User: The target is a glyoxalase from Bacteroidales.

Target sequence: MFGLEVCQNYGRNILFSCGLALQQNFDWLIGVPKEKVHKKSNNVEIVFEERDFDGFLQKLKGNSSIAFLGEVVEHDWGQRVIRFYDLDGHLIEVGEEMKMVIERFISNGMTLEEVSKRMDVSVDDLQKLLN

Starting minibinder: GDDDDDLIELIASAFKYAKKRGKEVFIVVVYEDDDGTYDFLVILIRKDKDGNPVVAAVFAPDVKADDPDELEKIRRKLRIKAEIELKS

Model: All structures here are computed rather than measured, and each effect on binding is a judgement drawn from how a predicted interface was rated.

User: The first mutant has A to L at position 57, in the binder's third strand, where the alanine makes no lasting contact with the target. What happens?

Model: Predicted affinity decreases, so the starting design remains the reference. L57 reaches target I30, but binder V28 loses its packing against target V47. The extra bulk may disturb how the neighbouring strands sit.

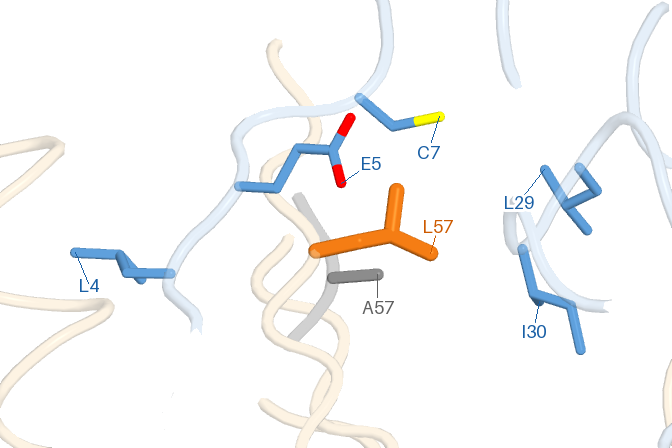
A to L at position 57 near target L4 and I30, with the old side chain gray, the new one orange and target residues blue. Only one of the repeated predictions is pictured each time, with dashes for its possible hydrogen bonds; the description keeps to bonds found in a majority of the models.

User: Next come D to E at position 4, Y to V at position 31, F to L at position 59 and P to E at position 61. D4 pairs with target K34, Y31 lies against target K36 and V37, F59 meets target V32, and P61 has no regular partner.

Model: Predicted affinity is about unchanged, and the reference stays. The binder repositions, bringing E4 against target F26 and I30, V31 against target W28 and V32, and L59 against target L4, while E61 grazes target F2. Gains and losses may cancel.

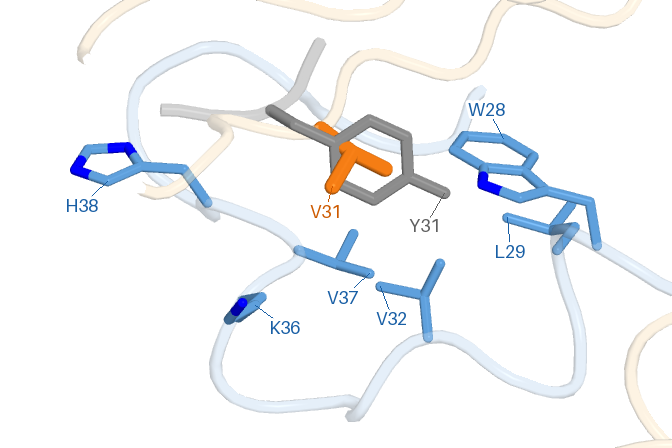
Y to V at position 31, with target W28, V32, K36 and V37.

User: What about R to F at position 76, in the second helix? The arginine rests on target W77 and M98 and hydrogen-bonds to the backbone of target M119.

Model: Predicted affinity rises, and this mutant becomes the reference. F76 keeps target W77 and M98 and adds V121. These surroundings are largely nonpolar, so an aromatic ring probably suits them better than a charged group, even without the hydrogen bond.

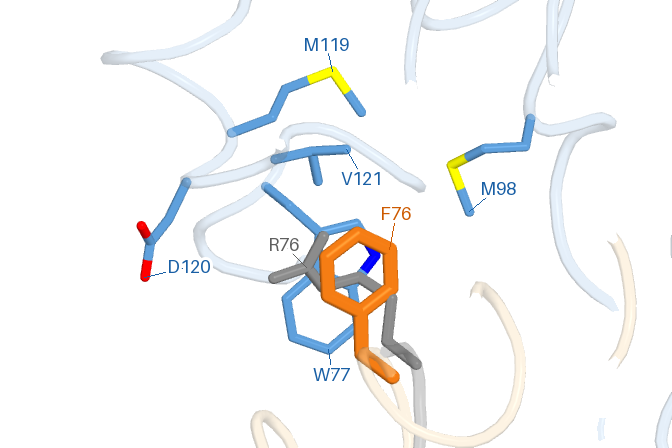
R to F at position 76, among target W77, M98, M119 and V121.

User: And V to A at position 25? This first-strand valine sits against target F48.

Model: That is expected to be a weaker binder, so V25 stays. Alanine only brushes target V47 and F48, the binder shifts, and its Y17 loses target I92. A methyl group is probably too small to support the packing here.

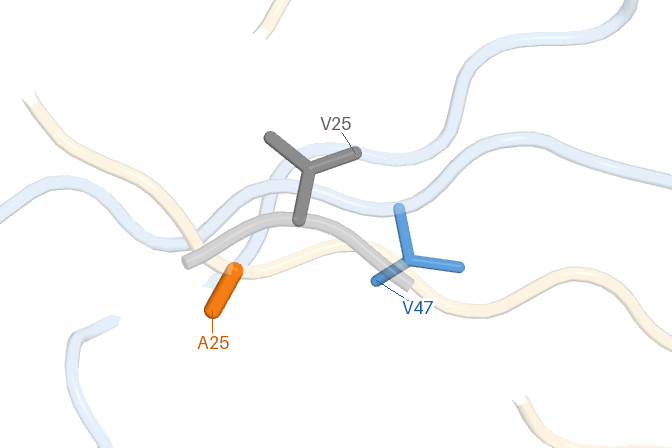
V to A at position 25 beside target V47, with the old binder overlaid on the new pose.

User: Further along that strand is Y to T at position 31. In the reference, the tyrosine leans on target K36.

Model: It ranks about the same and is not kept. The binder moves, but T31 still meets target K36, suggesting that this contact does not need a ring.

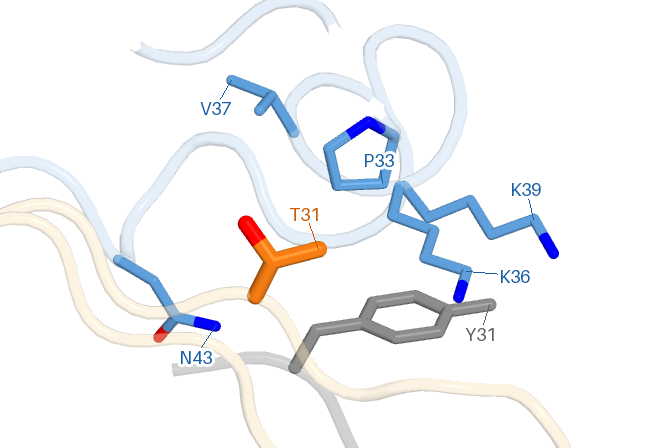
Y to T at position 31, near target K36 and V37.

User: Now take G to S at position 1, L to Y at position 10, D to E at position 69 and K to M at position 87. G1 and D69 have no stable target contacts, L10 in the first helix touches target V44 and I46, and K87 skims target K128 and L129.

Model: Predicted affinity increases, and all four edits enter the reference. In a shifted pose, Y10 covers target V44, E45, I46 and H90 and hydrogen-bonds to the backbone of target L91. M87 settles against target K128 and L129, S1 stays free, and E69 sits near the like-charged target D76. Y10 and M87 are plausible contributors, but neither is tested alone.

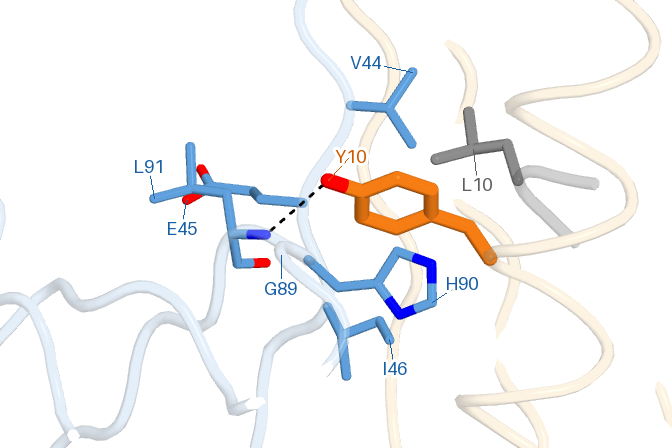
L to Y at position 10, with target V44, I46, H90 and L91.

User: How does R to H at position 21 fare? From the first helix, R21 lies on target F48, hydrogen-bonds to the backbone of target E49 and forms a salt bridge with target E50.

Model: Predicted affinity falls, so R21 is retained. H21 keeps only target F48. Being shorter and mostly uncharged, histidine probably cannot replace the polar contacts, even though binder K23 picks up target E50 as the pose changes.

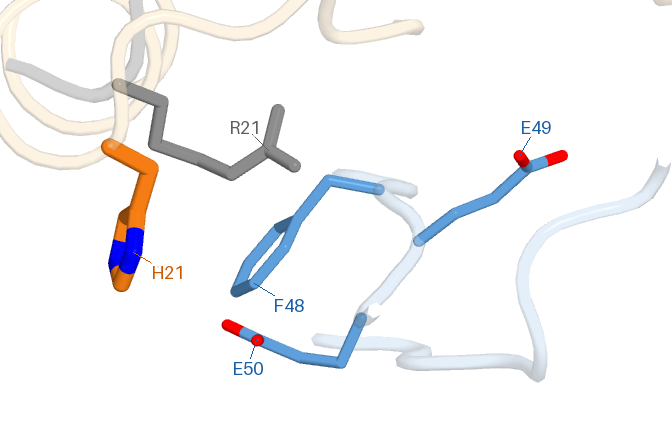
R to H at position 21, beside target F48, E49 and E50.

User: Consider E to N at position 9, L to F at position 78, I to L at position 80 and E to W at position 83. E9 grazes target H90, L78 touches target F2, I80 meets target M98 and L129, and E83 is close to the negative target E49.

Model: Predicted affinity holds roughly level, leaving the reference in place. N9 still grazes target H90, F78 has no consistent partner, L80 meets target V121 and L129, and W83 lies on target L129. Binder M87 loses target K128 and L129, so the new packing may simply replace the old.

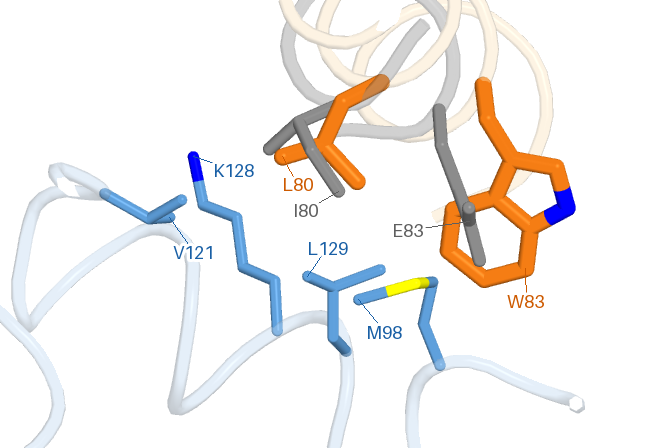
I to L at position 80 and E to W at position 83, with target M98, V121, K128 and L129.

User: What does E to K at position 83 do? Again, this second-helix glutamate sits near the like charge of target E49.

Model: This is expected to be a stronger binder, and it becomes the reference. K83 forms a salt bridge with target E49 and rests against target L129. Turning repulsion into attraction is the likely reason. Tryptophan also removed the negative charge, with no net gain, though other edits accompanied it.

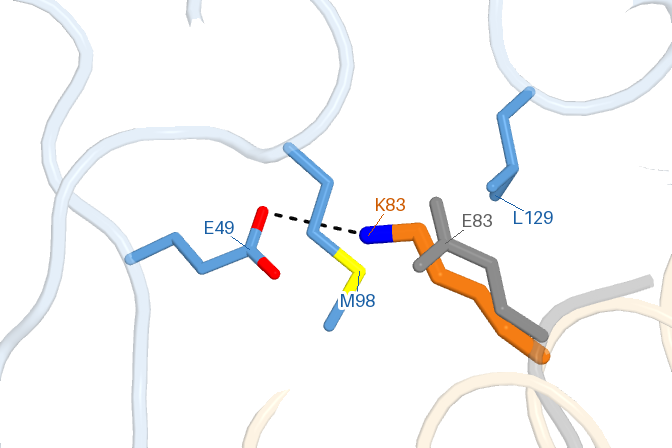
E to K at position 83, with target E49, M98 and L129.

User: Near the binder's N-terminus is D to L at position 3. The aspartate only just reaches target N42.

Model: There is no clear change in predicted affinity, and D3 stays. The binder shifts and L3 finds no lasting partner, so this position appears peripheral.

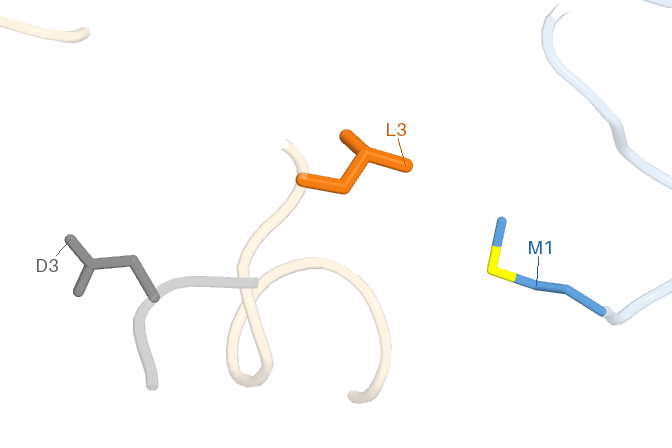
D to L at position 3 near target M1, with the old binder overlaid on the new pose.

User: And K to R at position 73, in the second helix? K73 lies against target W77 and forms a salt bridge with target D120.

Model: The two rank about equally, so the lysine remains. R73 keeps target W77 and trades the salt bridge for a hydrogen bond to the backbone of target M119, apparently an even exchange.

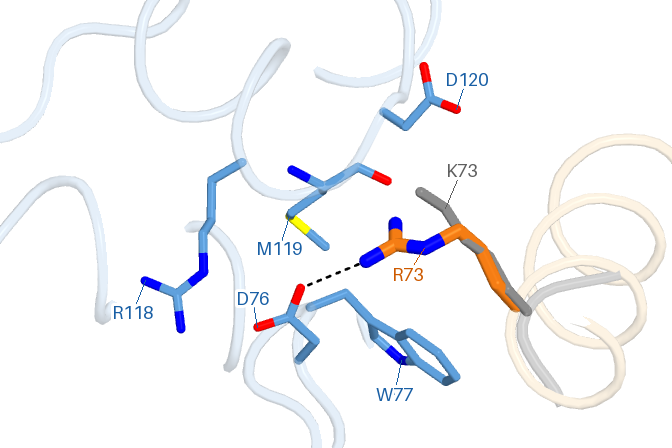
K to R at position 73, with target W77, M119 and D120.

User: Then there is S to R at position 13, where the first-helix serine hydrogen-bonds to target H90.

Model: Predicted affinity is essentially unchanged, and the edit is left out. R13 lies against target I46 and H90 and forms salt bridges with target D86 and D88, with some movement of the binder. These contacts look favorable and do not explain the lack of gain.

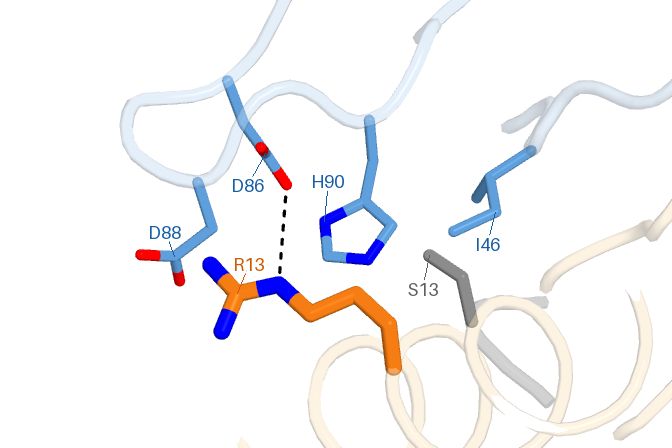
S to R at position 13, with target I46, D86, D88 and H90.

User: Another mutant combines I to V at position 8, Y to I at position 10, I to L at position 11 and F to R at position 26. I8 brushes target Q23, Y10 spans target V44 to I46, H90 and the L91 backbone, I11 touches target L22, and F26 meets target V47 through both backbone and side chain.

Model: Predicted affinity falls sharply, and the reference stands. V8 meets target Q23, L11 moves to target F26, and I10 retains only target V44 and I46. R26 keeps the backbone pairing but gives up side-chain packing on target V47 and pairs with target E49, which binder K83 loses. Removing both aromatic rings may be costly, though the edits cannot be separated.

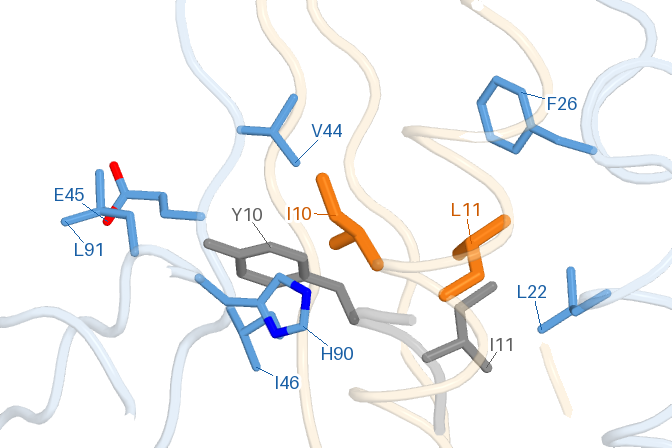
Y to I at position 10 and I to L at position 11, with target L22, F26, V44, I46 and H90.

User: What follows from R to H at position 79? This second-helix arginine rests against target V47.

Model: It ranks worse, so R79 stays. H79 hydrogen-bonds to target E49 but leaves V47, and the binder shifts, separating its F59 from target V32. Arginine's long chain probably supplies packing that histidine cannot.

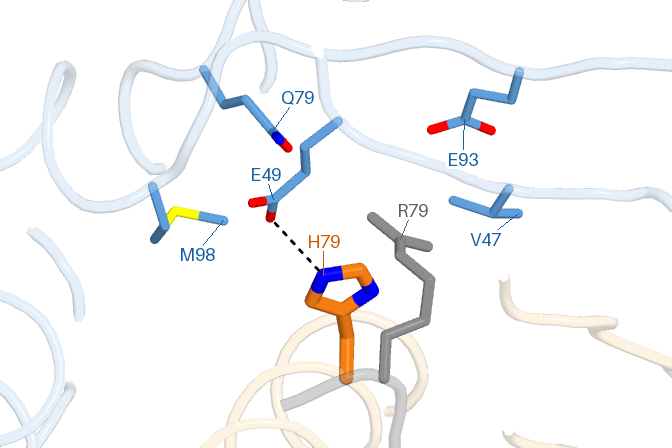
R to H at position 79, near target V47, E49 and E93.

User: Now try E to W at position 9, S to D at position 13, E to Q at position 24 and K to Y at position 77. E9 skims target H90, S13 hydrogen-bonds to it, E24 is near the like-charged target E49, and K77 forms a salt bridge with target D120.

Model: This is expected to be a much weaker binder, and none of the edits is kept. In an altered pose, W9 hardly reaches target H90, Q24 grazes target F48, and Y77 hydrogen-bonds to target D120 in place of the salt bridge. D13 keeps the bond to target H90 but sits beside target D86 and D88. That repulsion is a plausible cause, though it is not isolated.

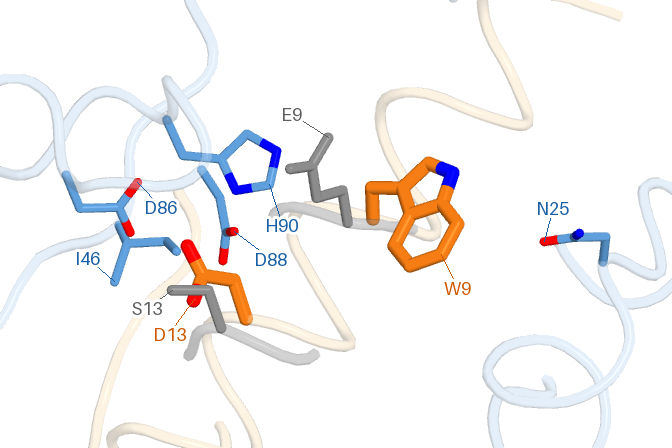
S to D at position 13 and E to W at position 9, with target I46, D86, D88 and H90.

User: What about Y to R at position 31? The tyrosine now lies against target V37, K39 and N42.

Model: Predicted affinity stays about where it is, and Y31 remains. R31 only brushes target V37, K40, S41 and N42. Together with the threonine result, this suggests a tolerant position.

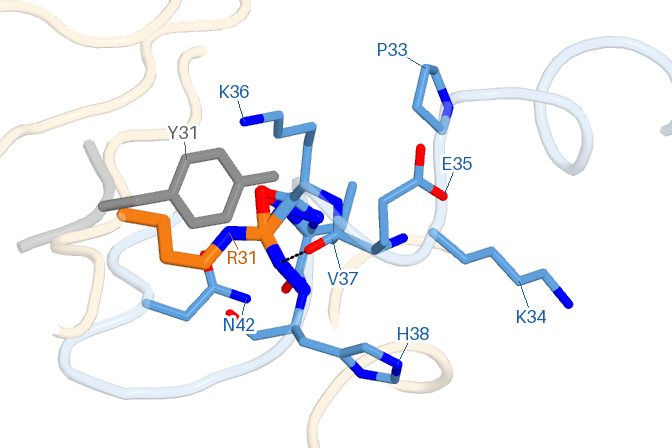
Y to R at position 31, near target K36, V37 and N42.

User: Which design is best overall?

Model: The reference carrying S1, Y10, E69, F76, K83 and M87. It ranks far better than the start, and its interface is predicted with confidence.

Final sequence: SDDDDDLIEYIASAFKYAKKRGKEVFIVVVYEDDDGTYDFLVILIRKDKDGNPVVAAVFAPDVKADDPEELEKIRFKLRIKAKIELMS

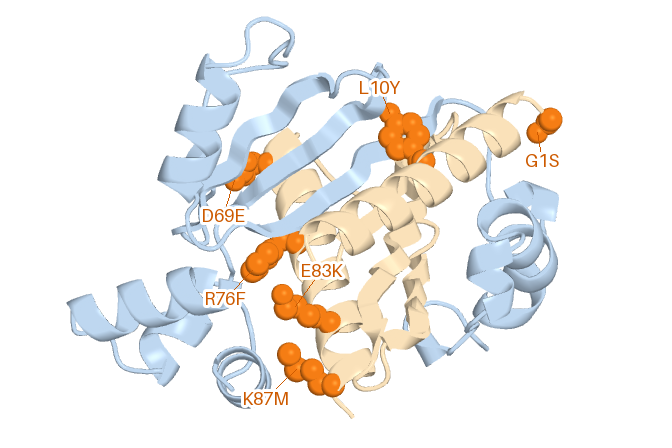
The final complex, with the target pale blue, the binder pale orange and side chains that differ from the start as orange spheres.

User: What does this target want from a binder?

Model: The predictions favor a strand that pairs with target S41 to V47 through the backbone of binder positions 26, 28, 30 and 32, with a helix on either side. On that strand, they favor keeping F26 against target V47, and valine over alanine at 25.

In the first helix, the favored design puts the aromatic Y10 and Y17 over target I46 and its neighbours, with a long, positive R21 reaching target E50. Support for Y10 and F26 comes only from combined edits. In the second helix, the predictions favor an aromatic ring at 76 against target W77, M98 and V121, arginine at 79 against target V47, and a positive charge at 83 facing target E49. Nonpolar I80, I84 and M87 cover target L129.

Positions 3, 31 and 73 tolerate the replacements tried. The predictions argue against leucine at 57, histidine at 21 or 79, and a negative charge at 83, and less certainly against one at 13, beside target D86 and D88.